# Fitting a nanobody to a helical face of ClpS

A helical surface that mixes acidic, greasy and polar side chains poses an awkward chemical problem. A binder has to cover the nonpolar atoms without stranding charges or hydrogen-bonding groups away from water. This site on ClpS, the ATP-dependent Clp protease adapter protein from Pseudomonadota, has just that mixture, with glutamates beside isoleucine and valine, and asparagines in an adjoining loop.

Target sequence: MTKQNIISIDGEKQIDTVKKKVEPPPMYKVMLNNDDYTPMEFVIEVLVTYFNINPEKANQLMLTVHTQGRAVCGIFTAEIAETKVMQVNQHSRKYQHPLMCTMEPAQ

Starting nanobody: QLQLVESGGGLVQAGGSMRLSCAASGSISVYRVGWHRQAPGKQRELVAAIIFRLIRYDDSVKGRFTISRDNTKNTVYLQMNSLKVEDTAVYYCARALGNFDSPPDYWGQGTQVTVSS

Predicted structure:
């Protein structure tokens, strides 16, 4: 008995506990990019409609897109991010605006 | 602070028409605004809503009801045609801060619509 010699219990517990509880799904930033032609009101429409952002915050984000060239509109799993990008770009082209929605890995 | 005031309700015969108005005390141009209704003993349900260029109708009113908005008057309208007895309810104007997935954050007092057979 005194020589249980740690029947690999410590190794199994350490490995299982650490690895299984730490891996969230990969996340992606979804962003709007500035251009010289898309009206500011349309950017607000996109933010409220597709990102469920209230109008006051949407106005702030629109100003960030205008002044900084781009802004993060939300962070989503890959499938949701892809859907948001597609919906926004399709809506923008339907109403003849060049607004570009893109996604990139969150860090 | 924000007030939503409904008008235009009343009694109408089945097959008739009626127009509801919702006057807002402030700008509604960037908000989802629309109509819910509640029949006696029932839950309040969405009838129609408009946000920017998007409109959603409950299936039971599609083709019969038309929602519209006049941003210069801060007013939302519900044109109700081909009315049925089942349309009898209190109709509430409502605003939401988000899209169609968000609950309303302001409600009007309601206006009674009664459709007689």
């Amino acid at each position: 008995m005194t020589k249980q010699n740690i029947i690999s219990i410590d190794g199994e517990k350490q490995i299982d506990t650490v690895k299984k509880k730490v891996e969230p799904p990969p996340m992606y930033k979804v962003m709007l990019n500035n251009d010289d032609y898309t009206p500011m009101e349309f950017v607000i429409e996109v933010l409220v409609t597709y990102f469920n952002i209230n109008p006051e915050k949407a106005n702030q984000l629109m100003l960030t897109v205008h002044t900084q060239g781009r802004a993060v509109c939300g962070i989503f799993t890959a499938e949701i991010a892809e859907t948001k990008v597609m919906q926004v770009n399709q809506h923008s082209r339907k109403y003849q605006h060049p607004l570009m929605c893109t996604m990139e890995p969150a860090q | 602070q924000l007030q939503l005031v409904e008008s235009g309700g009343g009694l109408v015969q089945a097959g008739g028409s009626m127009r509801l108005s919702c006057a807002a005390s402030g700008s509604i141009s960037v908000y989802r605004v629309g109509w819910h209704r509640q029949a006696p003993g029932k839950q309040r349900e969405l009838v129609a809503a408009i946000i920017f260029r998007l409109i959603r109708y409950d299936d039971s009113v599609k083709g019969r009801f038309t929602i519209s908005r006049d941003n210069t008057k801060n007013t939302v309208y519900l044109q109700m045609n081909s009315l049925k007895v089942e349309d009898t309810a209190v109709y509430y104007c409502a605003r939401a801060l988000g899209n169609f997935d968000s609950p309303p954050d302001y409600w009007g007092q309601g206006t009674q619509v009664t459709v007689s057979s």

Every structure and every shift in binding here comes from computation, not experiment. Residues are numbered sequentially along each chain, not by an antibody scheme. Each round makes replacements in the nanobody and compares the variant with the baseline, the best design so far.

## Round 1: V30L

V30L, in CDR1, scores below the starting design. Valine and leucine both rest against target P55, so the longer side chain finds no new partner. The contacts do not explain the loss.

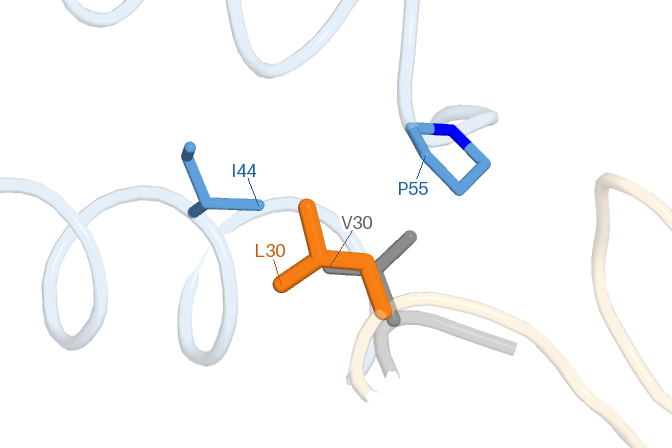
V30L near target I44 and P55, with the old side chain gray, the new one orange and target residues blue. Only one of the repeated predictions is pictured each time, with dashes for its possible hydrogen bonds; some don't hold up in repeat predictions, and the text doesn't count them.

## Round 2: F52P

F52P, in CDR2, brings a large predicted loss. The phenylalanine lies across target I44, E45 and V48, whereas the proline variant cannot be placed reliably. Proline removes a broad ring and constrains the backbone, and either could matter.

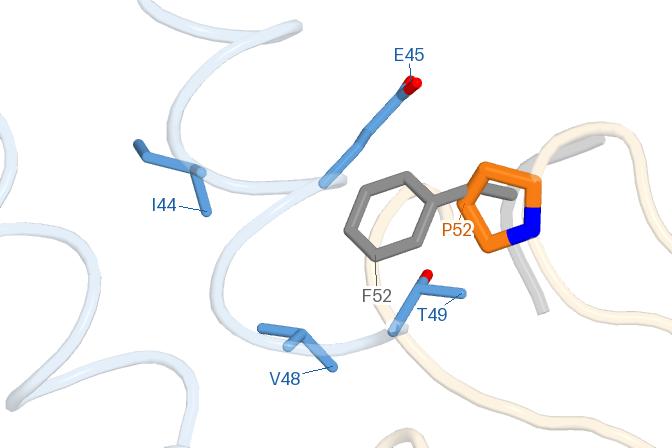
F52P with target I44, E45, V48 and T49.

## Round 3: L97M and G98Q

With L97M and G98Q in CDR3, predicted binding is much weaker. The leucine only grazes target V48, I53, N54 and P55, and the glycine skims target V48 and N52. The variant has no dependable binding geometry, perhaps because this loop needs glycine's small size or flexibility.

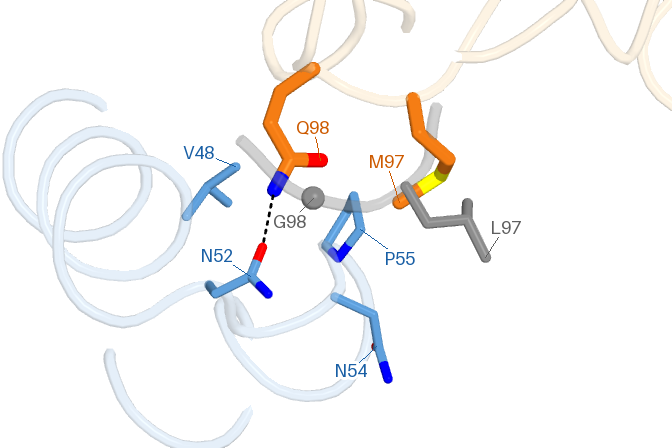
L97M and G98Q beside target V48, N52, N54 and P55.

## Round 4: V30Y and Y31T

Together, V30Y and Y31T give a predicted gain and become the baseline. Where valine reached only target P55, the new tyrosine also meets I44 and E41, hydrogen bonding to the latter. Binder T31 keeps just a faint contact with target P55. The added reach at position 30 may outweigh that retreat, but neither replacement is tested alone.

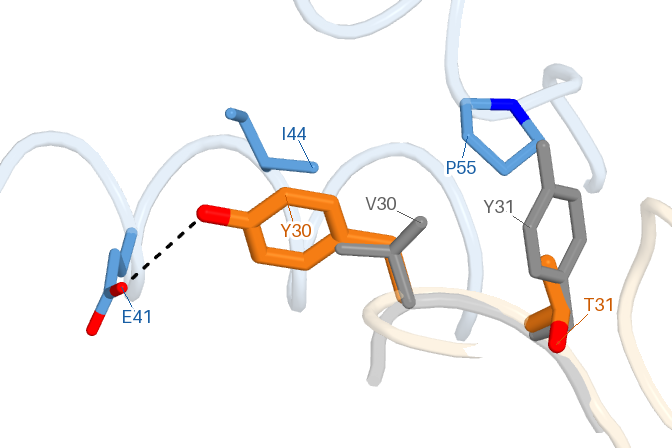
V30Y and Y31T with target E41, I44 and P55.

## Round 5: R53N and L54H

The modelled interface deteriorates with R53N and L54H in CDR2. Arginine's salt bridge to target E45 disappears, and the asparagine hydrogen bonds to target Y95. Where leucine brushed target T49, histidine contacts T49 and Y50 and hydrogen bonds to E45. Binder I51 and F52 also reach target T49, yet these additions apparently cannot repay the lost charge pair.

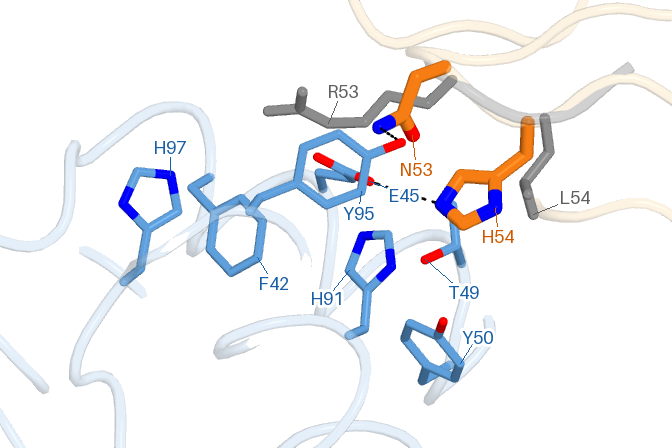
R53N and L54H among target F42, E45, T49, Y50, H91, Y95 and H97.

## Round 6: T31Y and L97N

T31Y with L97N scores above the baseline, and both carry forward. The restored tyrosine settles against target P55, while binder position 97 shifts from target P55 to N54. A ring against proline and an amide beside a polar loop both make chemical sense, though their contributions cannot be separated here.

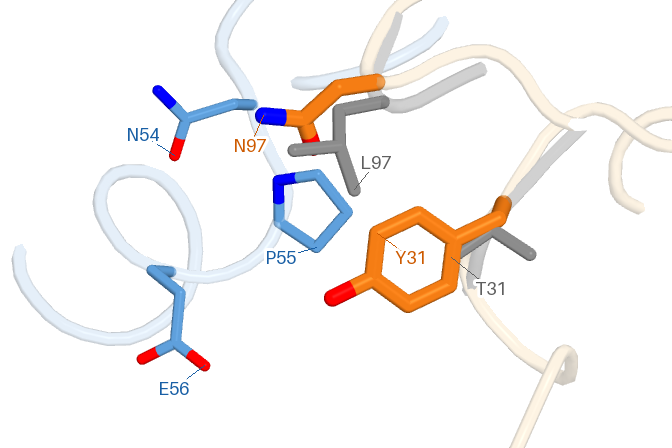
T31Y and L97N near target N54, P55 and E56.

## Round 7: F52R and R53V

Predicted binding is far weaker with F52R and R53V, and no trustworthy pose emerges. The pair removes both the ring covering target E45 and V48 and the arginine that meets target E45 and Y95. An arginine placed one position earlier does not appear to compensate.

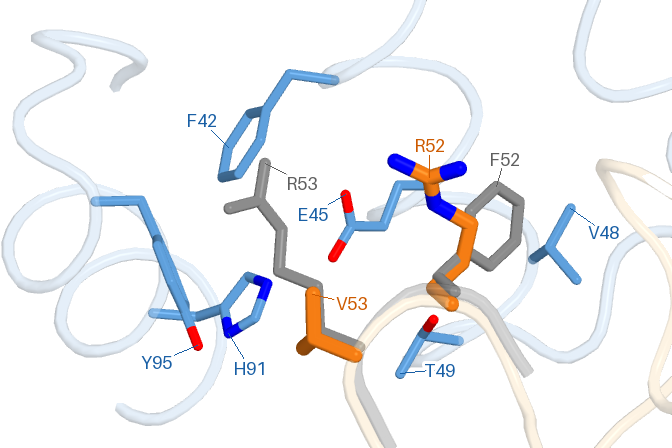
F52R and R53V laid onto the earlier design's pose, with target F42, E45, V48, T49, H91 and Y95.

## Round 8: N99S

N99S, in CDR3, causes a large predicted loss. Asparagine nestles against target T49 and N52 and hydrogen bonds to the T49 backbone. Serine retains only the bond from its own backbone to target N52, probably because it is too short to span the gap.

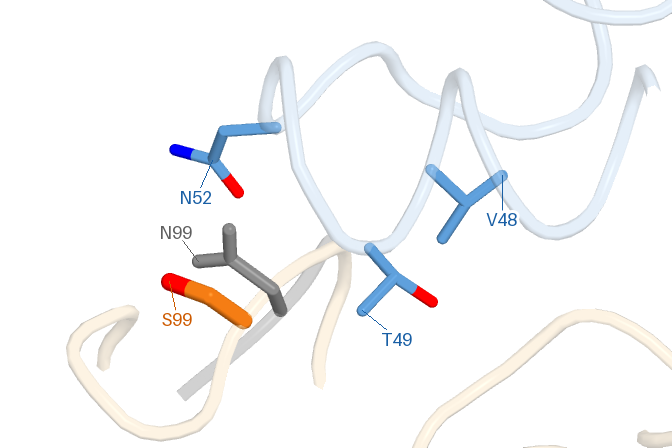
N99S beside target V48, T49 and N52.

## Round 9: Y30F and F52I

Combining Y30F and F52I scores far below the baseline. Binder F30 keeps target E41 and I44 but loses P55, and binder I52 trades target V48 for E41. Binder R53 gives up its salt bridge and its contact with target Y95, gaining a backbone hydrogen bond to E45, while binder L54 moves against target E45 and H91. This suggests that CDR2 has slipped into a poorer position.

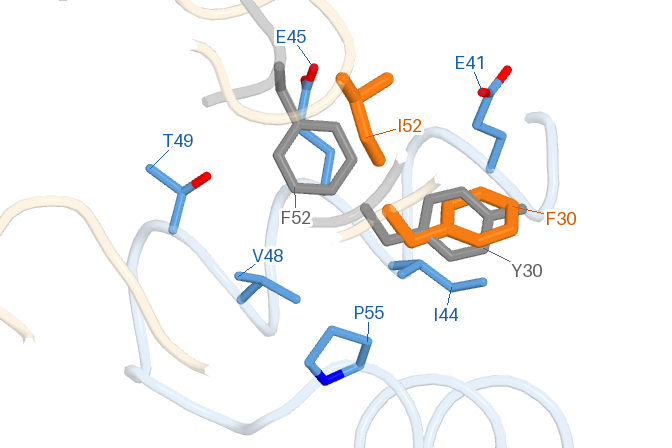
Y30F and F52I with target E41, I44, E45, V48, T49 and P55.

## Round 10: G98Q and S102F

The modelled interface deteriorates sharply under G98Q and S102F. Glutamine reaches target N54 and bonds to the backbone of target N52, but phenylalanine cannot keep serine's hydrogen bond to N52. Binder N99 also loses its hold on target T49 and exchanges its backbone bond to N52 for a side-chain one. Disrupting this network is the likely cost.

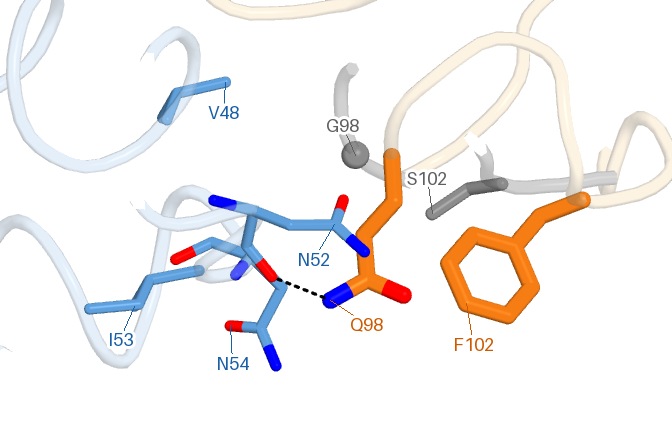
G98Q and S102F near target V48, N52, I53 and N54.

## Round 11: Y31V and F52R

Y31V plus F52R produces a large predicted loss. The rings that covered target P55, E45 and V48 are gone, and the nanobody's placement becomes uncertain. Arginine may be a poor cover for nonpolar V48, although either replacement could be responsible.

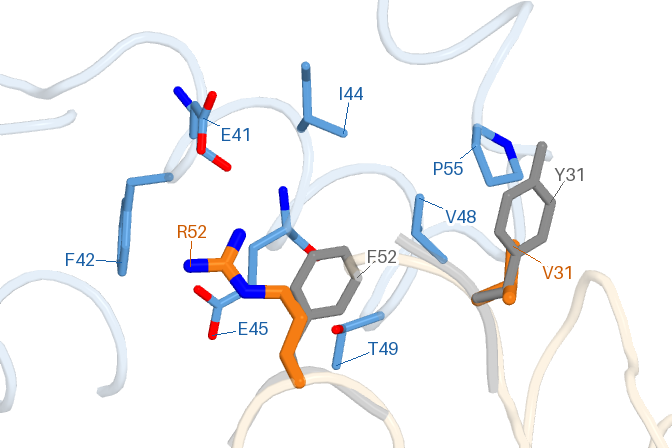
Y31V and F52R laid onto the earlier design's pose, with target E41, F42, I44, E45, V48, T49 and P55.

## Round 12: Y31L

Y31L alone makes predicted binding much weaker. Tyrosine sits against target P55, which leucine scarcely reaches. A flat ring seems to suit the proline in this baseline, though round 4 shows that a design can advance without it when its neighbor also changes.

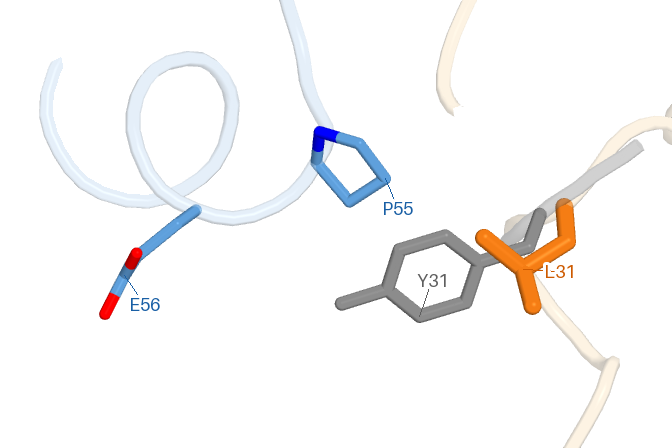
Y31L beside target P55 and E56.

## Round 13: L54K

L54K scores far below the baseline. Like leucine, lysine only skims target T49, and it also brushes Y50. Binder F52 gains contact with target T49, but binder N99 loosens against target N52 and binder S102 loses its hydrogen bond there. The damage may therefore be indirect, felt in CDR3.

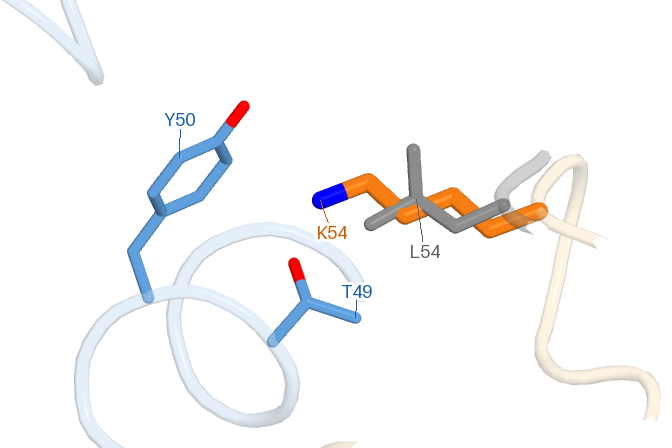
L54K with target T49 and Y50.

## Round 14: R53E and G98H

A large predicted loss follows R53E and G98H, with no reliable pose. Charge reversal replaces the salt bridge to target E45 with likely repulsion, while histidine adds bulk where glycine lay close to target V48 and N52. Either might be enough.

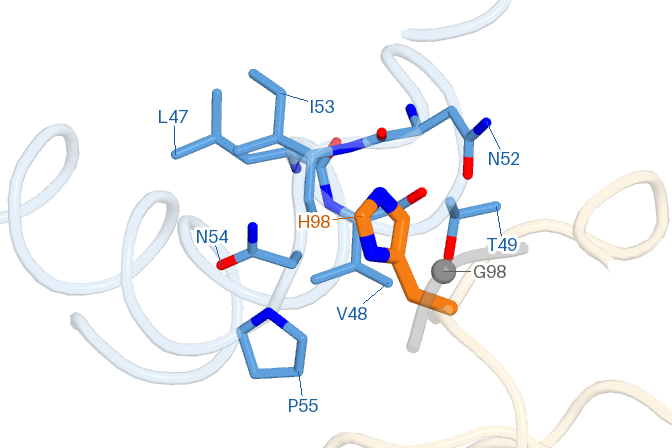
G98H laid onto the earlier design's pose, with target L47, V48, T49, N52, I53, N54 and P55.

## Round 15: F52W

With F52W, predicted binding is far weaker. Phenylalanine fits against target E45 and V48, but the tryptophan variant finds no convincing placement. Aromatic character alone seems insufficient, and ring size or shape probably matters.

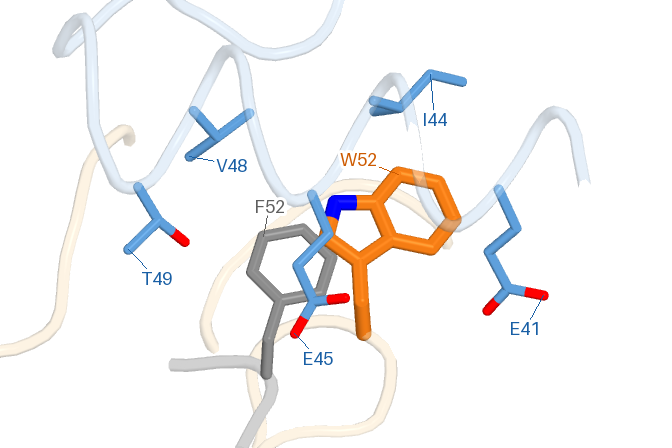
F52W near target E41, I44, E45, V48 and T49.

## Round 16: F52H and L54V

F52H and L54V make the modelled interface deteriorate greatly. Histidine meets target E41 and E45 but leaves V48, and position 54 shifts from target T49 to E45. Binder R53 no longer lies snugly against target E45 and Y95. As in round 9, leaving V48 accompanies a disturbed arginine.

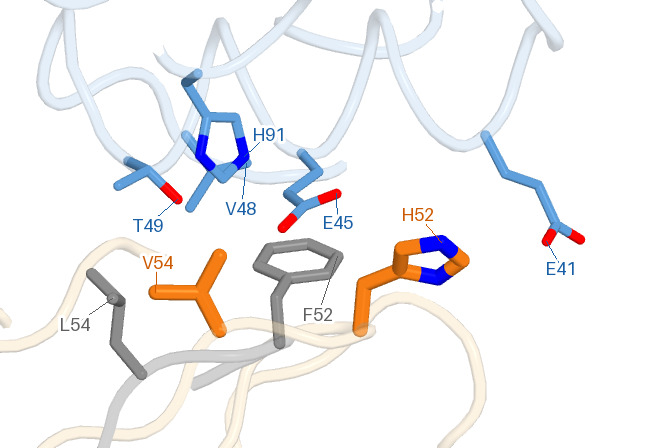
F52H and L54V with target E41, E45, V48, T49 and H91.

## Round 17: Y30L and R32A

Y30L with R32A scores about level with the baseline, which stays in place. Leucine keeps target P55 but drops E41 and I44, and neither residue at binder position 32 has a steady target partner. The contacts do not explain the tie, which cautions against calling binder Y30 essential.

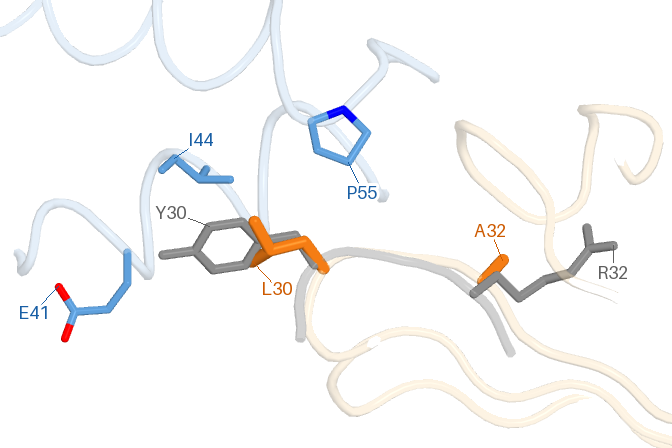
Y30L and R32A with target E41, I44 and P55.

## Round 18: S102T

S102T leaves predicted binding essentially unchanged and is not kept. Both side chains offer a hydroxyl that hydrogen bonds to target N52, and the extra methyl group appears to make little difference.

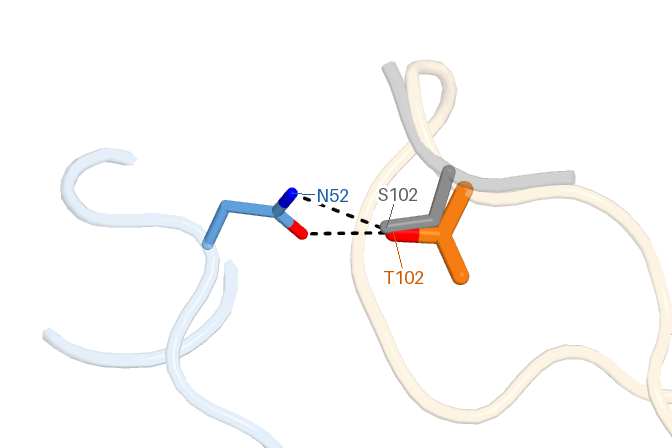
S102T beside target N52.

## Round 19: I51L

I51L, in CDR2, yields a predicted gain and is kept. Isoleucine only grazes target V48, whereas leucine sits firmly against it, and binder R53 now also reaches target H91. Moving the side chain's branch outward plausibly gives a closer nonpolar fit.

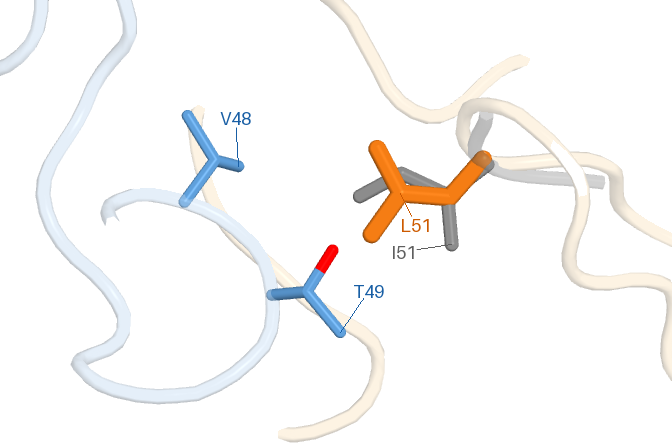
I51L near target V48 and T49.

## The resulting design

The best design in the series carries V30Y, I51L and L97N, with tyrosine back at position 31. It scores far above the start, and its interface is predicted with confidence.

Final sequence: QLQLVESGGGLVQAGGSMRLSCAASGSISYYRVGWHRQAPGKQRELVAAILFRLIRYDDSVKGRFTISRDNTKNTVYLQMNSLKVEDTAVYYCARANGNFDSPPDYWGQGTQVTVSS

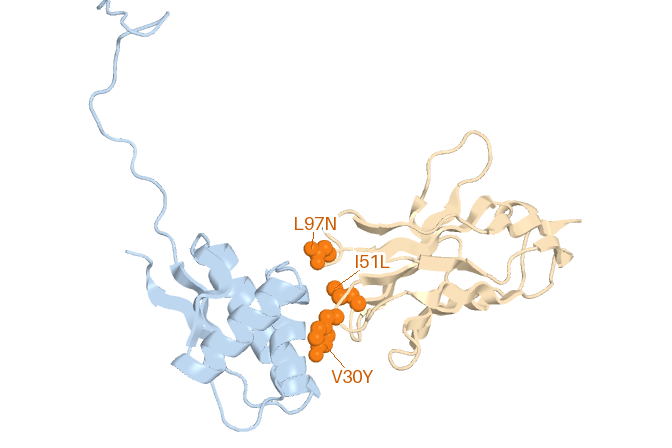
The whole final complex, with ClpS pale blue, the nanobody pale orange and side chains that differ from the start as orange spheres.

## What ClpS wants from a binder

Along the helix, the predictions favor a closely fitted CDR2: binder F52 over target I44, E45 and V48, binder L51 against V48, and binder R53 pairing with E45 beside target H91 and Y95. Around target P55 they favor tyrosine at binder position 31, with less decisive support for another at 30.

At the target's loop, the preference is polar. Binder N99 bonds to the backbone of target T49, a small hydroxyl side chain at binder position 102 serves target N52, and binder N97 lies beside target N54.

The predictions argue against replacing binder F52, shortening N99 or putting lysine at position 54. Variants that remove binder R53 or enlarge G98 also lose, though always alongside another replacement. Above all, they disfavor new contacts bought at the expense of the salt bridge, the cover over target V48 or the CDR3 hydrogen bonds.